# Mutating a nanobody against an HTH deoR-type domain-containing protein

The target was an HTH deoR-type domain-containing protein from Pseudomonadota.

Target sequence: MSKRTLTITLQPDWKAALRQAGRRASARSYQGEVLNFESPGVFFGRMTERRWALVRSLQGQGEISLRELARRVERDVKRVHEDVQELLELGLVERGEGGGVVCPFATVHIDMELRAAA

Starting nanobody, numbered sequentially along the chain: EVQLVESGGGLVEAGGSLRLSCVASGLTSSISVMAWFRQVPGQEREFVSHIEVSSGDTYYADSVKGRFTISRDNAKNAMYLQMNELKPDDTAVYYCAAIKLRPRSPGVVLQFFFWGQGTQVTVSS

Nothing was measured in a lab: every structure and every effect described here was computed.

## Candidate 1: G107V and F113Y

The CDR3 mutations G107V and F113Y were together predicted to destabilize the complex severely. G107 had made a backbone hydrogen bond with target E38. F113 had rested against target L18, A21 and V34 while its backbone bonded to target G32.

In the candidate, the nanobody shifted. V107 moved onto target L35, F37 and L90, the patch previously held by binder V108, and Y113 only grazed target S29. Binder V108 now bonded to target N36, suggesting that the loop had slipped out of register. Either mutation could have been responsible, and the starting nanobody remained the working design.

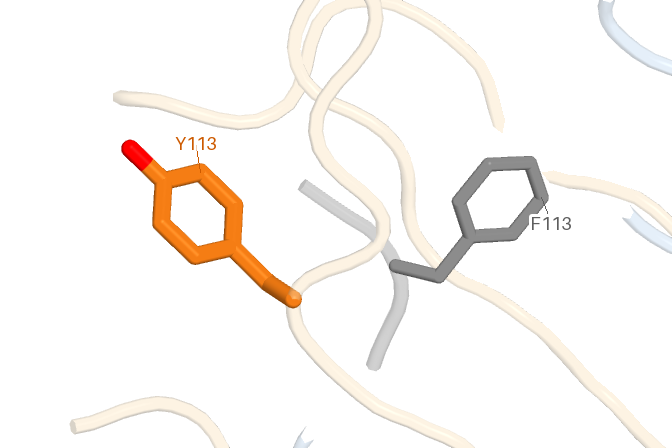
F113Y, with the old binder laid onto the new pose, the old side chain gray and the new one orange; target residues, blue in the close-ups, were too distant to be drawn here. Dashes in these pictures mark polar contacts in a single prediction; the discussion ignores those that don't recur across predictions.

## Candidate 2: V108S

With V108S in CDR3, the nanobody was predicted to bind much more weakly. Valine had covered the hydrophobic side chains of target L35, F37 and L90, whereas serine reached only F37. Framework contacts with target L18 and R23 also disappeared. A small, polar side chain probably left this greasy patch poorly filled. The working design kept its valine.

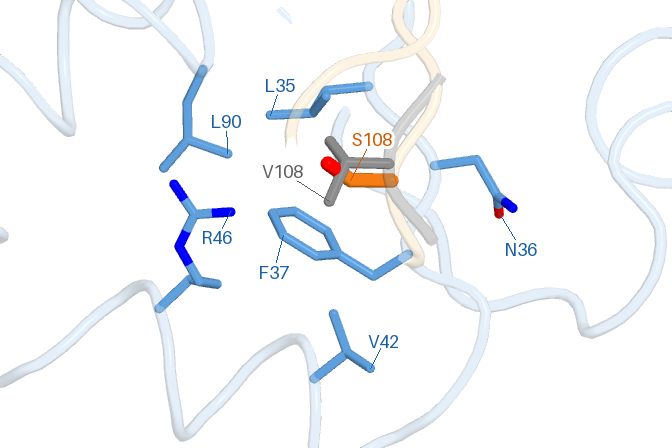
V108S near target L35, F37 and L90.

## Candidate 3: P106L and Q111P

Combining P106L and Q111P in CDR3 had a strongly negative predicted effect. P106 had only brushed target V42, but Q111 had formed hydrogen bonds with the backbones of target W14 and V34. The candidate could not be placed reliably on the target, so its contacts were unknown.

Proline lacks an amide hydrogen and fits poorly within paired strands, so it may have disrupted the pairing with V34. Removing the rigid P106 could also have changed the loop. Neither mutation was kept.

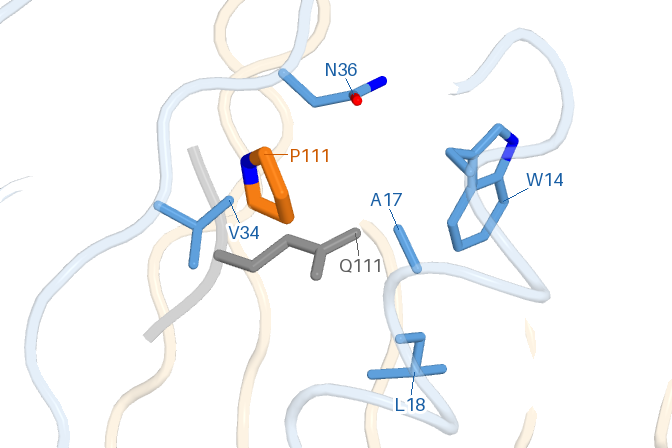
Q111P, shown with target W14, V34 and N36.

## Candidate 4: L110R and F112N

The CDR3 pair L110R and F112N made the modelled interaction stronger. L110 had touched only target L35. Arginine preserved that contact, reached target L6 and formed a salt bridge with target E33, although it also came near the positive charge of target R4. F112 had lain against E33, while the smaller N112 hardly met E33 or G32.

Arginine plausibly suited this strand surface because its long stem could lie against leucines while its tip paired with the acid. The mutations were not separated, however, so neither could take sole credit. Although binder Q111 lost its bond to target W14, this candidate became the working design.

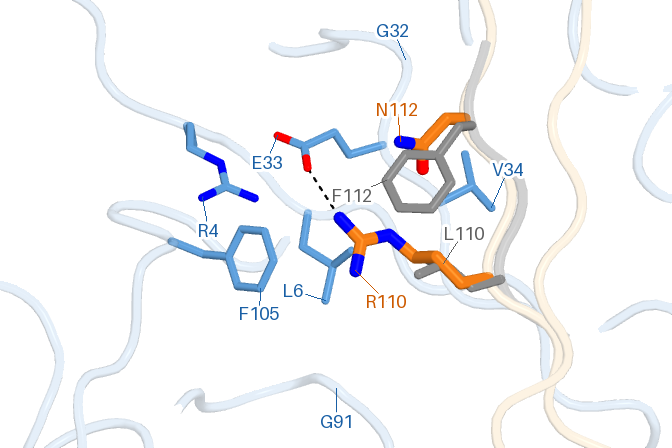
L110R and F112N beside target R4, L6, G32 and E33.

## Candidate 5: F113G

F113G, in CDR3, was predicted to be damaging. Glycine retained the backbone hydrogen bond with target G32 but gave up the ring's packing against L18, A21, G32 and V34. The salt bridge from binder E52 to target K15 was lost too. The backbone bond alone seemed insufficient where the target's helix and strand offered a shared hydrophobic surface. The working design was unchanged.

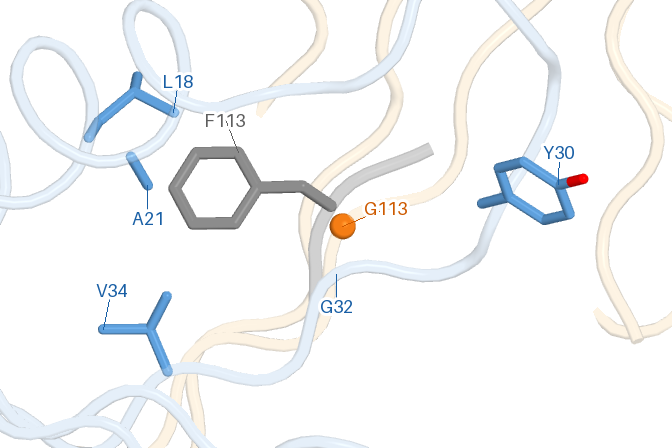
F113G among target L18, A21, G32 and V34.

## Candidate 6: V108T

The modelled interaction became far weaker with V108T in CDR3. Threonine still touched target F37 and L90 but no longer reached L35. It has nearly the shape of valine, with a hydroxyl in place of one methyl group. Together with the serine result, this suggested that the patch disfavored polar groups even when the size was similar. V108 stayed.

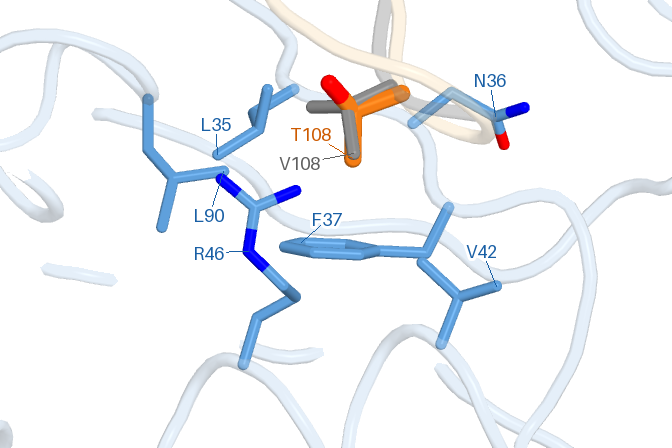
V108T facing target L35, F37 and L90.

## Candidate 7: L101F

The predicted effect of L101F in CDR3 was negative. Leucine and phenylalanine both lay against target W14, so the ring gained no new partner. Nearby, binder E52 lost its contact with W14, and binder F113 left target L18 and A21 while picking up Y30. The bulkier side chain may have disturbed the packing around it, and the mutation was dropped.

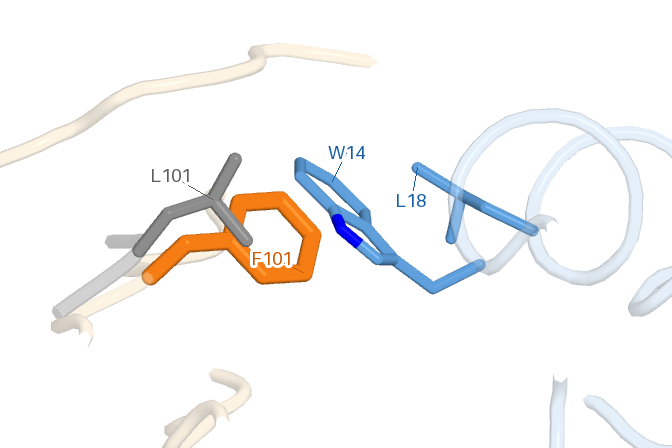
L101F next to target W14 and L18.

## Candidate 8: Y59M and F113L

A candidate carrying Y59M in CDR2 and F113L in CDR3 was predicted to bind more tightly. Y59 had leaned on target R19, whereas methionine lay along K15 of the same helix. L113 kept the contacts with target L18, A21 and G32, including the backbone bond, but did not reach V34. The salt bridge between binder E52 and target K15 disappeared.

Methionine can pack against a lysine's hydrocarbon stem, and leucine preserved the hydrophobic character of position 113. Still, the contacts gave no clear reason for a gain. Both mutations entered the working design, joining R110 and N112.

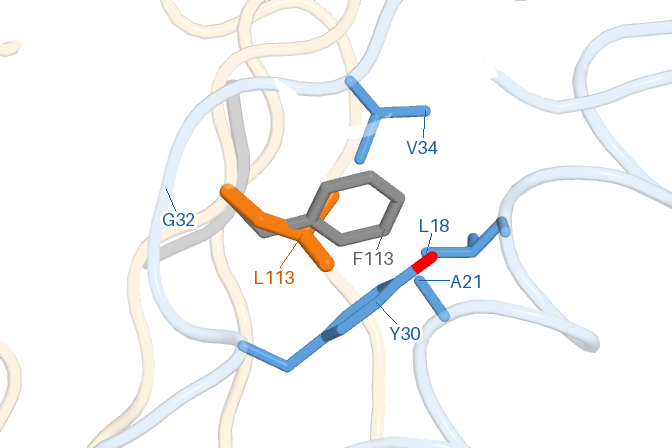
F113L with target L18, A21, G32 and V34.

## Candidate 9: V108L and L113D

V108L and L113D, both in CDR3, were predicted to be very damaging. L108 touched target L35 and F37 but missed L90, which valine had reached. D113 held the backbone bond to target G32 while losing all of leucine's packing. The nanobody shifted, and framework contacts with target R19, G22 and A25 were lost.

A charged carboxylate was probably a poor match for L18 and A21, and leucine may have been the wrong shape at 108. Their effects could not be separated, and both were discarded.

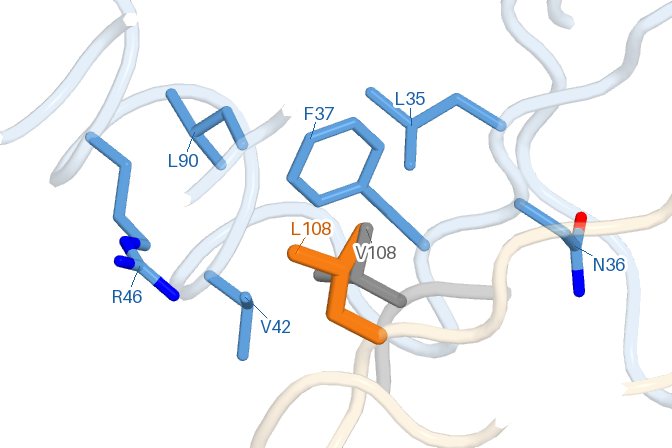
V108L near target L35, F37 and L90.

## Candidate 10: G107L and L113H

With G107L and L113H in CDR3, the nanobody was predicted to bind more weakly. L107 kept glycine's backbone bond to target E38 and added packing against E38 and V42. Compared with leucine, H113 exchanged target A21 for V34 while retaining L18 and G32.

Elsewhere in the loop, binder R104 lost its hydrogen bond to target L88 and its contact with L90, and binder S105 no longer rested on target E89. A side chain at 107 may have displaced this stretch, or the more polar histidine may have suited its site less well. The working design stayed as it was.

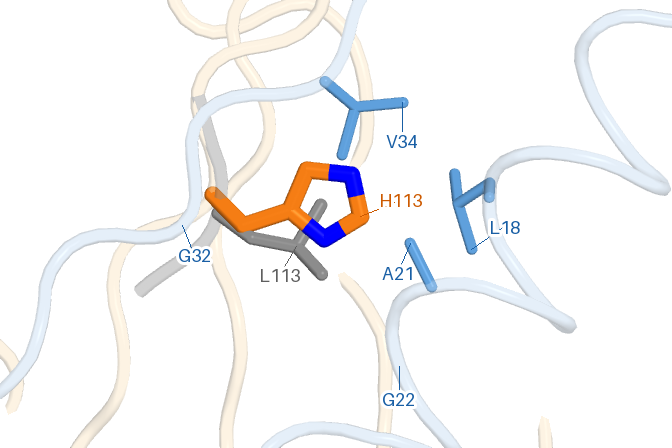
L113H alongside target L18, A21, G32 and V34.

## Candidate 11: R110L and L113F

Restoring two original CDR3 residues through R110L and L113F was predicted to destabilize the complex greatly. L110 touched only target L35, giving up the L6 contact and the E33 salt bridge. F113 again reached target V34 as well as L18 and A21.

Because M59 and N112 were still present, the result suggested that those two could not sustain the earlier gains by themselves. It did not show which reversion mattered more. R110 and L113 were retained.

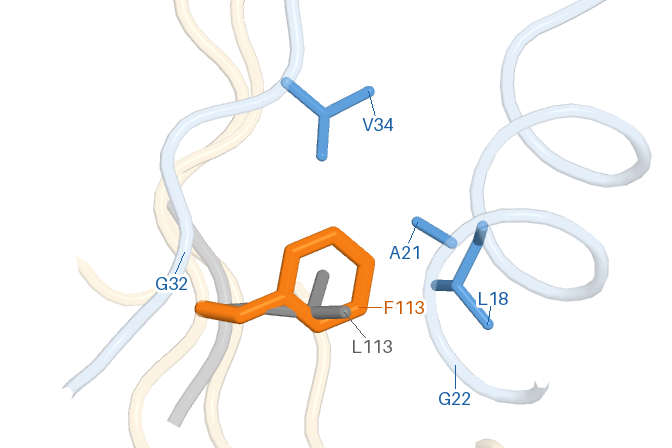
L113F amid target L18, A21, G32 and V34.

## Candidate 12: L101R

L101R in CDR3 made the modelled interaction much weaker. Arginine contacted target W14 just as leucine had, so the contacts did not explain the large drop. Arginine can stack on a tryptophan ring, but burying its charge may have been costly. With phenylalanine also disfavored, the site appeared to prefer a medium-sized aliphatic residue, and L101 remained.

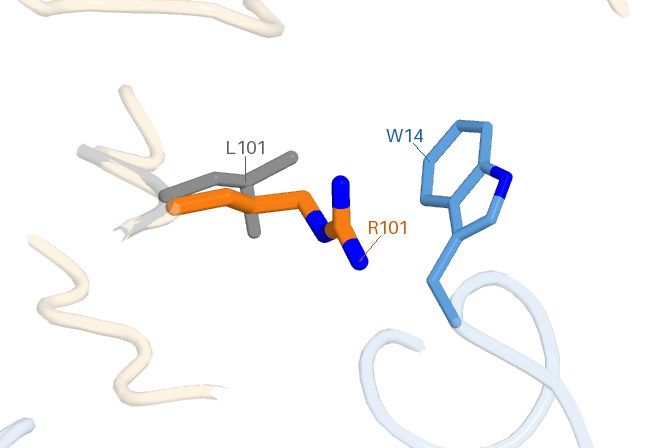
L101R beside target W14.

## Candidate 13: R104Q and G107Y

For R104Q with G107Y in CDR3, the predicted effect was strongly negative. R104 had hydrogen-bonded to the backbones of target L88 and E89. Glutamine bonded to the backbone of L90 instead and still packed against that residue. Y107 preserved the bond to target E38 and added contacts with E38 and V42.

Arginine's positive tip probably suited the carbonyls at the end of this target helix better than a neutral amide did, though the bulky tyrosine could also have been at fault. Neither mutation was carried forward.

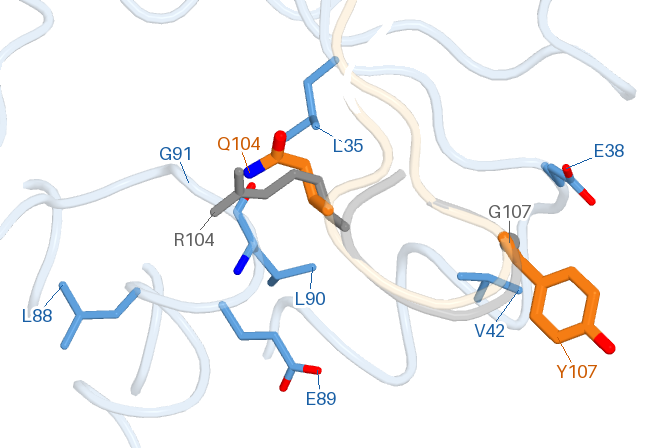
R104Q and G107Y with target E38, V42, L88, E89 and L90.

## Candidate 14: Q111L

Q111L in CDR3 was predicted to stabilize the complex. In the working design, glutamine had contributed only its backbone bond with target V34. Leucine kept that bond and added packing against target A17, L18 and V34, while binder H50 lost a contact with target K15.

The likely explanation was that a nonpolar side chain filled the hydrophobic space between the target's helix and strand without disturbing the backbone pairing. This candidate became the working design.

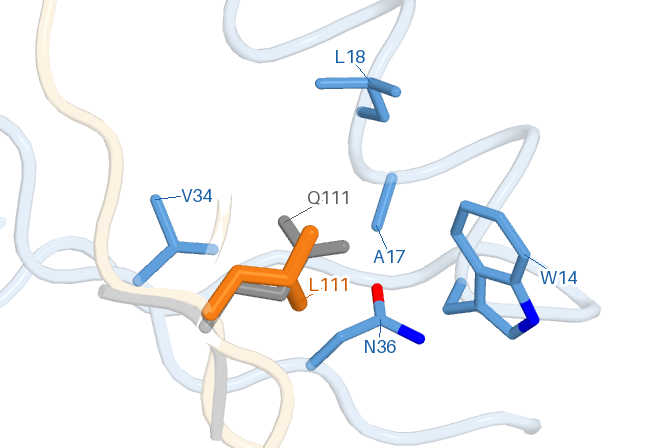
Q111L among target W14, A17, L18 and V34.

## Candidate 15: G107Y and L111P

The CDR3 combination of G107Y and L111P was predicted to be highly damaging. G107 had bonded to target E38, and L111 had supplied both packing and the backbone bond to target V34. No dependable binding arrangement emerged for the candidate. This echoed the earlier proline at 111 and was consistent with broken strand pairing, although neither proline was tested alone. Both mutations were rejected.

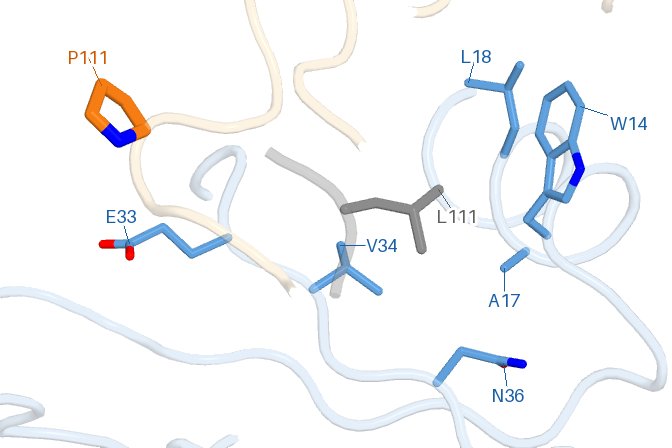
L111P, laid onto the earlier design's pose, with target A17, L18 and V34.

## The final design

Candidate 14 was the best overall, carrying Y59M, L110R, Q111L, F112N and F113L. It was predicted to bind far more tightly than the starting nanobody, and its interface was modelled with confidence.

Final sequence: EVQLVESGGGLVEAGGSLRLSCVASGLTSSISVMAWFRQVPGQEREFVSHIEVSSGDTMYADSVKGRFTISRDNAKNAMYLQMNELKPDDTAVYYCAAIKLRPRSPGVVRLNLFWGQGTQVTVSS

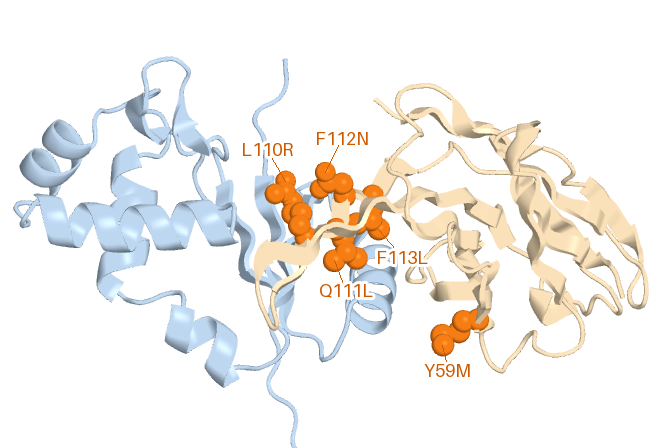
The whole final complex, with the target pale blue, the binder pale orange and the side chains that differ from the start as orange spheres.

## What this target wants from a binder

The predictions favored a CDR3 that ran along the target's strand, with backbone hydrogen bonds from binder positions 107, 109, 111 and 113 to target E38, N36, V34 and G32. Hydrophobic side chains anchored it: valine at 108 on target L35, F37 and L90, leucine at 111 on A17, L18 and V34, leucine at 113 beside A21, and leucine at 101 on W14.

The favored design also placed arginine at 110 beside target E33 and arginine at 104 at the helix end formed by target L88 and E89, though neither was tested alone. M59 and N112 likewise arrived only in pairs. Binder framework residues F37, F47 and W115, never mutated, covered the target helix from L18 to A25.

The predictions argued against polar residues at 108, an aromatic ring or a positive charge at 101, and removing the side chain at 113. On the less direct evidence of paired mutations, they also disfavored proline at 111, more polar residues at 113, and replacing the glycine at 107.